A nanobody against a phage tail protein, substitution by substitution

The starting design was a 116-residue nanobody that sat against its target, a phage tail protein or possibly one domain of it, with CDR2 spanning a helix and a loop. No experiment was done: every structure and every effect on binding here is a model's prediction.

Target sequence: MASLKDLIRKAQDIRHQDDVEIPEWVPGARFRVTGLPSGDWEAYQNSLTKMTRKDSADSIEMSVKSRKAEIVAKALRDQETGELVFPDLREGIAILSKRSAGIVGGLFDLCRHLSDDNKDFTVRVQEAEAGFGDGQS

Starting nanobody: QVQLVESGGGLVQPRGSLRLSCAASGFTVEDYWVSWYRQAPGKEREMVSTILSGGIIFNYSDSVKGRFTISRDNAKNTVYLHMNSLKPEDTAVYYCNARSGYLSPWGQGTQVTVSS

Residues are numbered sequentially along each chain, without an antibody numbering scheme.

On the target's helix, the binder's W33 rested against D109, L110 and H113, L52 against G106, and I56 against I103, G106 and L107. The binder's F58 bridged the helix and the loop, touching L110, Q17 and V20. Along that loop, the binder's I57 made a backbone-to-backbone hydrogen bond with E21, and K65 formed a salt bridge with D19. CDR3 and parts of the framework reached farther along the target, to D117, F121 and V125.

The first variant combined I57K and F58S in CDR2, which made the nanobody a far worse predicted binder than the start. No reliable pose emerged, so the new contacts are unknown. Serine would probably leave empty the space F58 had filled between the target's V20 and L110, though the lysine may also have contributed. The starting design remained the current lead.

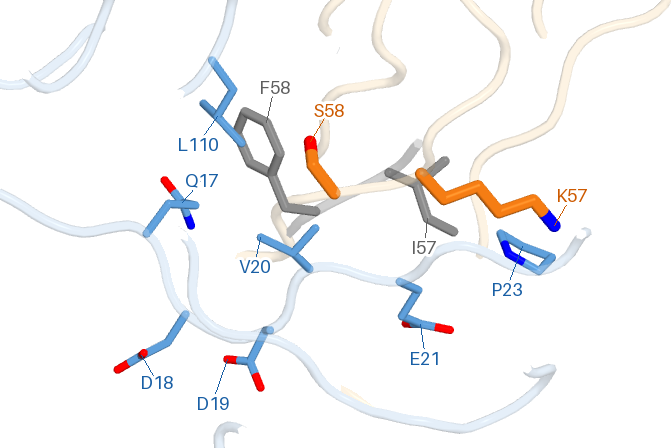
I57K and F58S laid onto the earlier pose, with old side chains in gray, new ones in orange and target residues, including Q17, V20, E21 and L110, in blue. In every panel, a dashed line is a polar contact in that particular model; only those that persist from model to model count as bonds in the text.

With S53R, also in CDR2, predicted binding came out stronger than for the current lead. The serine had only grazed the target's G102 and G106. Arginine lay against G105, hydrogen-bonded to its backbone and formed a salt bridge with D109. Glycines leave a helix surface exposed, so a long side chain can lie across it and still reach a charged partner. That apparently outweighed having the target's positive K68 nearby, and S53R was carried forward.

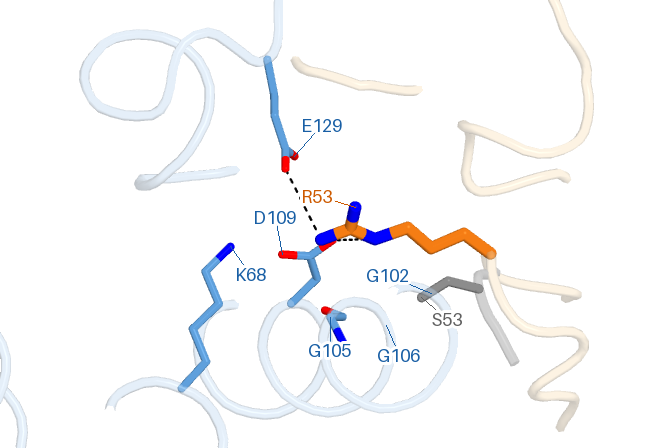
S53R with the target's K68, G102, G105, G106 and D109.

Pairing R53Y with S100I in CDR3 greatly weakened predicted binding, and the variant could not be placed with confidence. Tyrosine cannot reproduce arginine's salt bridge with the target's D109, and its rigid ring may fit the helix less easily. The binder's S100 had only brushed the target's F132, but its share of the loss is unknown. Neither substitution was kept.

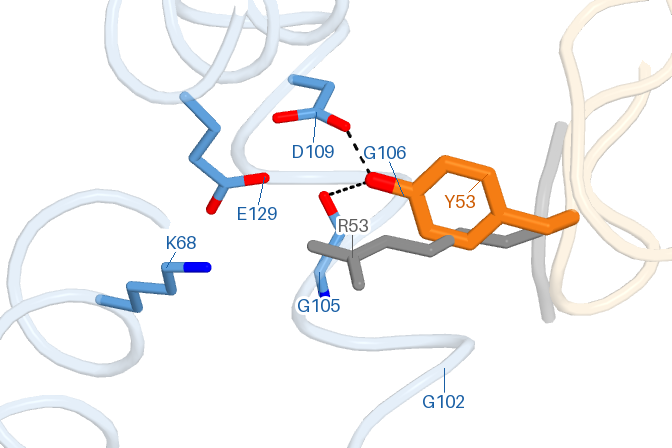
R53Y with the target's K68, G105, G106 and D109.

F27Y in CDR1, together with R53G, made the nanobody bind worse in the model, and the pair was discarded. Neither aromatic residue at position 27 had a steady contact with the target. Glycine at 53 gave up the arginine's contacts with G105 and D109 and merely skimmed G102 and G106, while the pose shifted. Losing the arginine seems the likelier cause, though it was not tested alone.

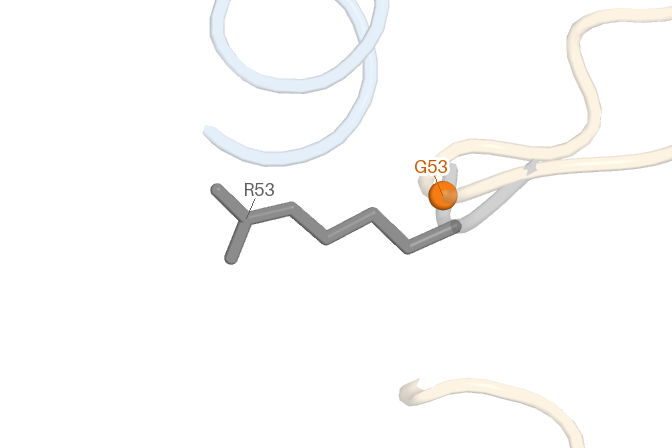
R53G, with the old binder laid onto the new pose and no target residue close enough to draw.

With F27L alone, predicted binding was about equal to that of the current lead, which stayed in place. Like phenylalanine, leucine made no lasting contact with the target, so this exchange of hydrophobic side chains probably happened too far from the interface to matter.

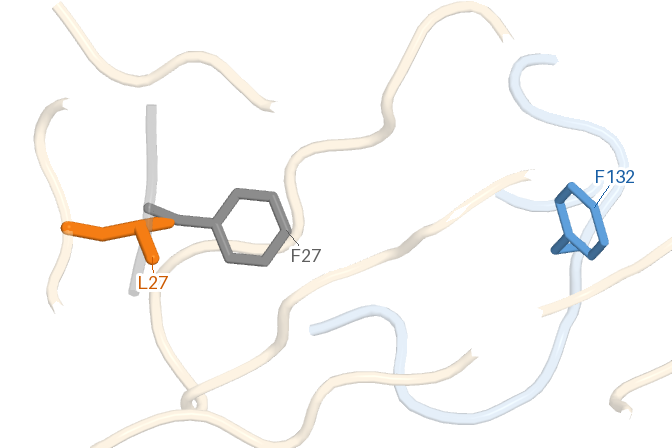
F27L with the target's F132.

L52I in CDR2 and Y102L in CDR3 together strengthened predicted binding. In the current lead, L52 only lightly touched the target's G106 and L110, whereas isoleucine settled against G106 in a shifted pose. Isoleucine branches closer to the backbone, which may suit that flat patch of helix. At the binder's position 102, a faint contact with the target's F132 disappeared. The gain cannot be assigned to either substitution, and both entered the current lead.

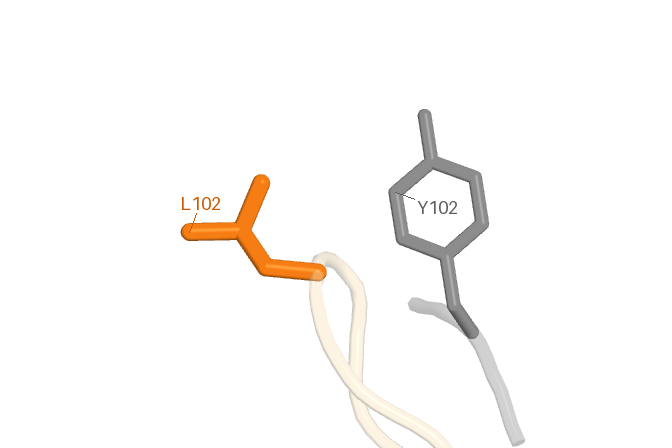
Y102L, with the old binder laid onto the new pose and no target residue near enough to show.

I56V and F58G, both in CDR2, made the nanobody a much poorer predicted binder. Valine still met the target's I103 and L107 but no longer reached G106. Glycine made a backbone hydrogen bond to Q17 but had no side chain to cover V20 and L110. As the pose moved, the binder's I57 came against E21, and N59 came against Q17 while losing its hydrogen bond to E21. These new contacts apparently could not replace the lost hydrophobic packing, and the pair was dropped.

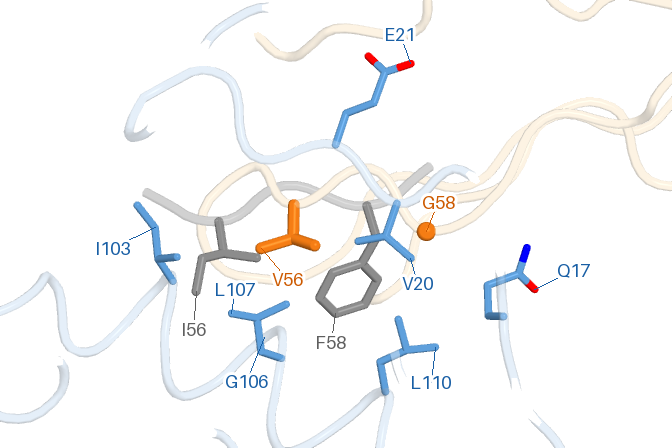
I56V and F58G with the target's Q17, V20, I103, G106, L107 and L110.

With R53G and G55T in CDR2, computed binding came out weaker than for the current lead. Threonine rested on the target's P23, which glycine had hardly reached. However, position 53 lost its contact with G105 and only grazed G102, the pose shifted, and the binder's N59 lost its hydrogen bond to E21. The result fits the arginine being useful but leaves the threonine's own effect open. Neither was kept.

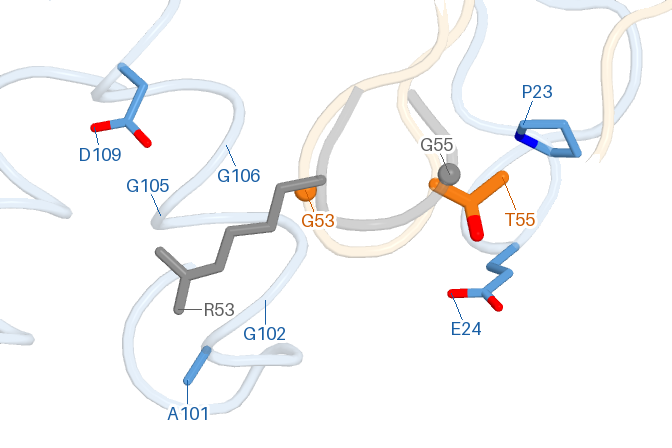
R53G and G55T with the target's P23, G102, G105 and G106.

F58L in CDR2 strengthened predicted binding. Leucine touched the same target residues as phenylalanine: Q17, V20 and L110. The pose adjusted, and the binder's neighboring N59 gained hydrogen bonds, from its own backbone to Q17 and to the backbone of D19. A smaller hydrophobic side chain may have kept the space filled while letting CDR2 draw closer to the target's loop. This variant became the current lead.

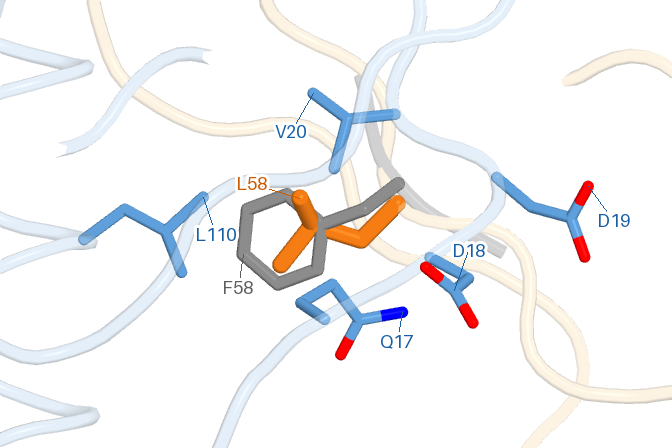
F58L with the target's Q17, D19, V20 and L110.

I56H and I57R in CDR2 made the nanobody bind far worse in the model, leaving no dependable pose. Histidine put a polar ring where I56 had nestled against the target's I103, G106 and L107, a plausible mismatch. Arginine might look like a partner for the target's E21, but I57 had bonded to that residue through the backbone, which needs no charge. Either substitution could be responsible, and both were set aside.

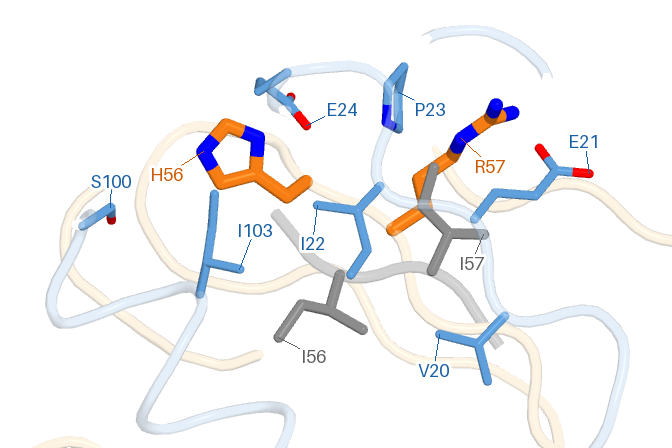
I56H and I57R with the target's V20, E21, I22, P23 and I103.

With I57W alone, predicted binding came out far weaker than for the current lead. Tryptophan kept the backbone bond with the target's E21 and added packing against E21 and P23. In the shifted pose, the binder's R53 gained a hydrogen bond to the backbone of G105 and K65 leaned on D19, but N59 lost its bond to the backbone of D19. The large ring may have disturbed the alignment along the loop, although the contacts do not fully explain so large a drop. Isoleucine stayed.

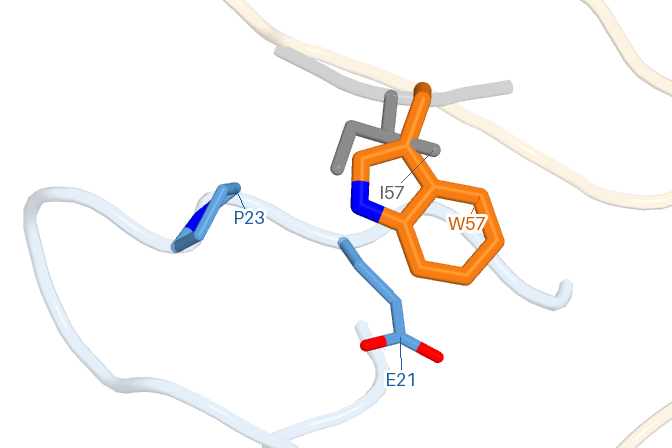
I57W with the target's E21 and P23.

G54N in CDR2 sharply weakened predicted binding. Glycine had sat just within reach of the target's G102 and I103, and asparagine pressed against both. The pose moved, bringing the binder's N59 against D19 and taking R53 away from G102 and K68. There may be too little room here for a side chain, or the CDR2 turn may need a backbone shape that glycine adopts most easily. The glycine was retained.

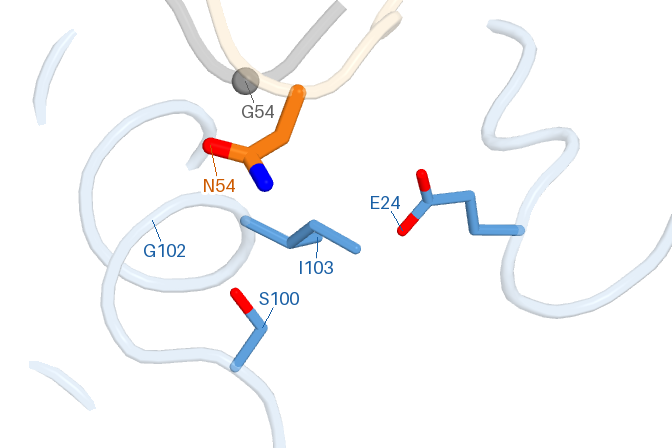
G54N with the target's E24, S100, G102 and I103.

Y32S in CDR1 made little difference to how well the nanobody was predicted to bind, and it was not adopted. The pose shifted, but neither tyrosine nor serine held a contact with the target, which probably explains why the ring was dispensable.

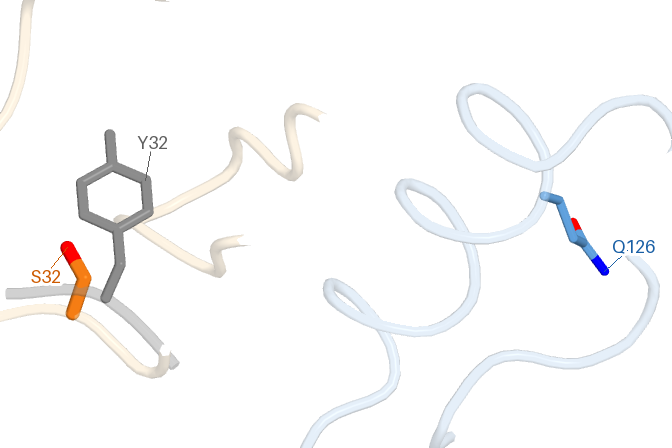
Y32S with the target's Q126.

With S100N and G101L in CDR3, predicted binding came out level with the current lead, so the lead was unchanged. The binder's S100 had skimmed the target's T122, and G101 had skimmed T122, V123 and Q126. Neither replacement made a steady contact in the shifted pose, suggesting that those light touches had been worth little.

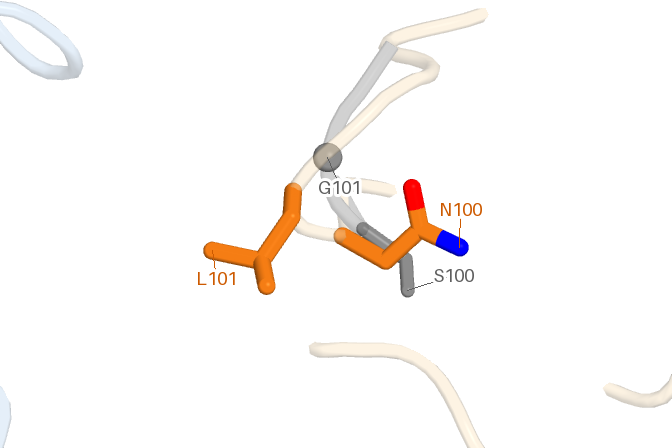
S100N and G101L, with the old binder laid onto the new pose and no target residue within drawing distance.

G101Y, in the same loop, left predicted binding essentially as it was and was not carried forward. The pose moved, and even this large ring found no stable partner in place of glycine's faint contacts with the target's T122, V123 and Q126.

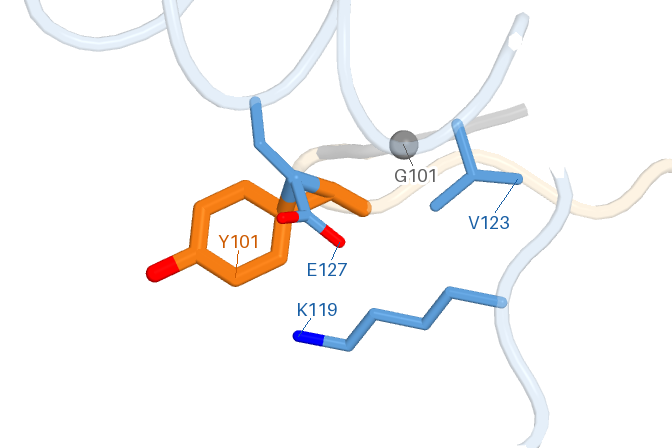
G101Y, with the old binder laid onto the new pose, near the target's K119, V123 and E127.

L103T in CDR3 made the nanobody bind about the same in the model, and leucine stayed. It had only brushed the target's E127 and A128, and threonine made no persistent contact. The binder's R53 also lost its salt bridge with D109 as the pose shifted, which hints that the arginine's value does not rest on charge pairing alone.

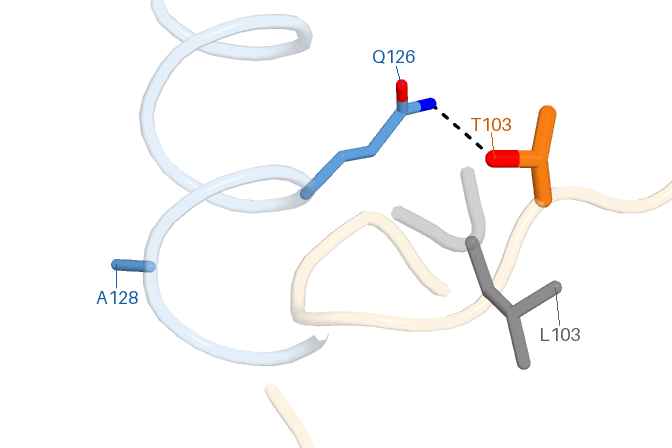
L103T with the target's Q126 and A128.

With I52T and G54F in CDR2, predicted binding came out far weaker than for the current lead, and no trustworthy pose was found. Threonine introduced a polar group where isoleucine had, in this lead, lightly touched the target's G106 and L110. Phenylalanine added bulk at the position facing G102 and I103. Crowding there would agree with the G54N result, but the threonine may share the blame. The pair was rejected.

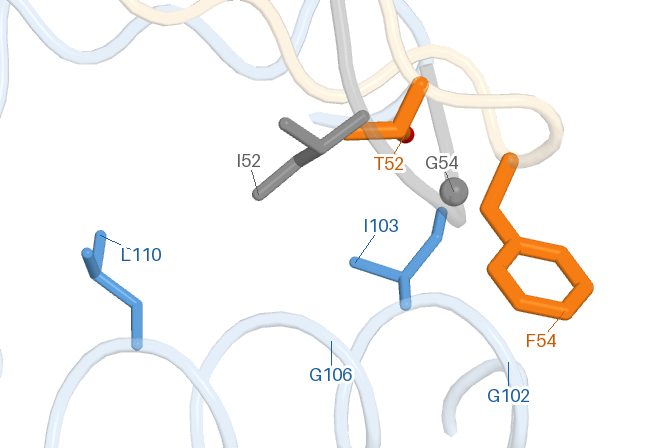
I52T and G54F with the target's G102, I103, G106 and L110.

The best design overall was therefore the F58L variant, carrying L52I, S53R, F58L and Y102L. It was predicted to bind far better than the start, with a confidently modelled interface.

Final nanobody: QVQLVESGGGLVQPRGSLRLSCAASGFTVEDYWVSWYRQAPGKEREMVSTIIRGGIILNYSDSVKGRFTISRDNAKNTVYLHMNSLKPEDTAVYYCNARSGLLSPWGQGTQVTVSS

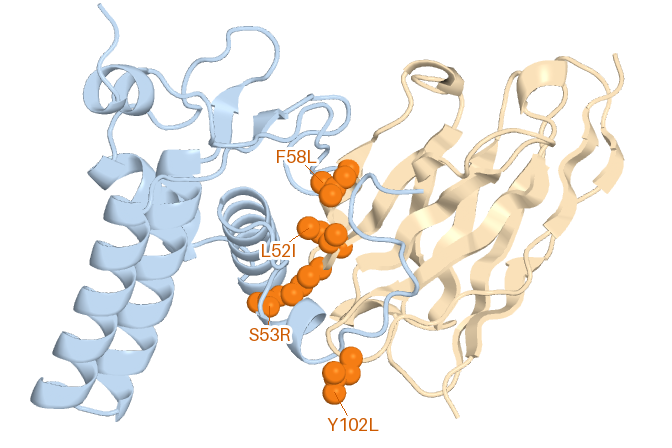
The whole final complex, with the target in pale blue, the binder in pale orange and side chains that differ from the start as orange spheres.

For this target, the predictions favor a binder whose CDR2 fits closely against both the helix from G102 to H113 and the loop from Q17 to P23. On the helix, they favor arginine at binder position 53, lying across G102, G105 and G106 within reach of D109, and isoleucine at 56 against I103, G106 and L107. Isoleucine at 52 also fits, though it was never introduced alone. The binder's W33, never varied, covers L110 and H113. Position 58 appears to need a hydrophobic side chain between V20 and L110, with leucine preferred over phenylalanine.

Along the target's loop, the favored design relies largely on hydrogen bonds, from the binder's I57 backbone to E21 and from N59 to Q17, D19 and E21, supported by the salt bridge between K65 and D19. The predictions argue against replacing the binder's G54 or putting tryptophan at 57. Less certainly, because those substitutions came in pairs, they also disfavor positive charge at 57 and smaller or polar residues at 52, 56 and 58. Substitutions confined to CDR1 or CDR3 changed predicted binding little, and extra contacts in CDR2 were no guarantee of a gain: the model favors side chains that fill the available space while keeping the backbone aligned with the target.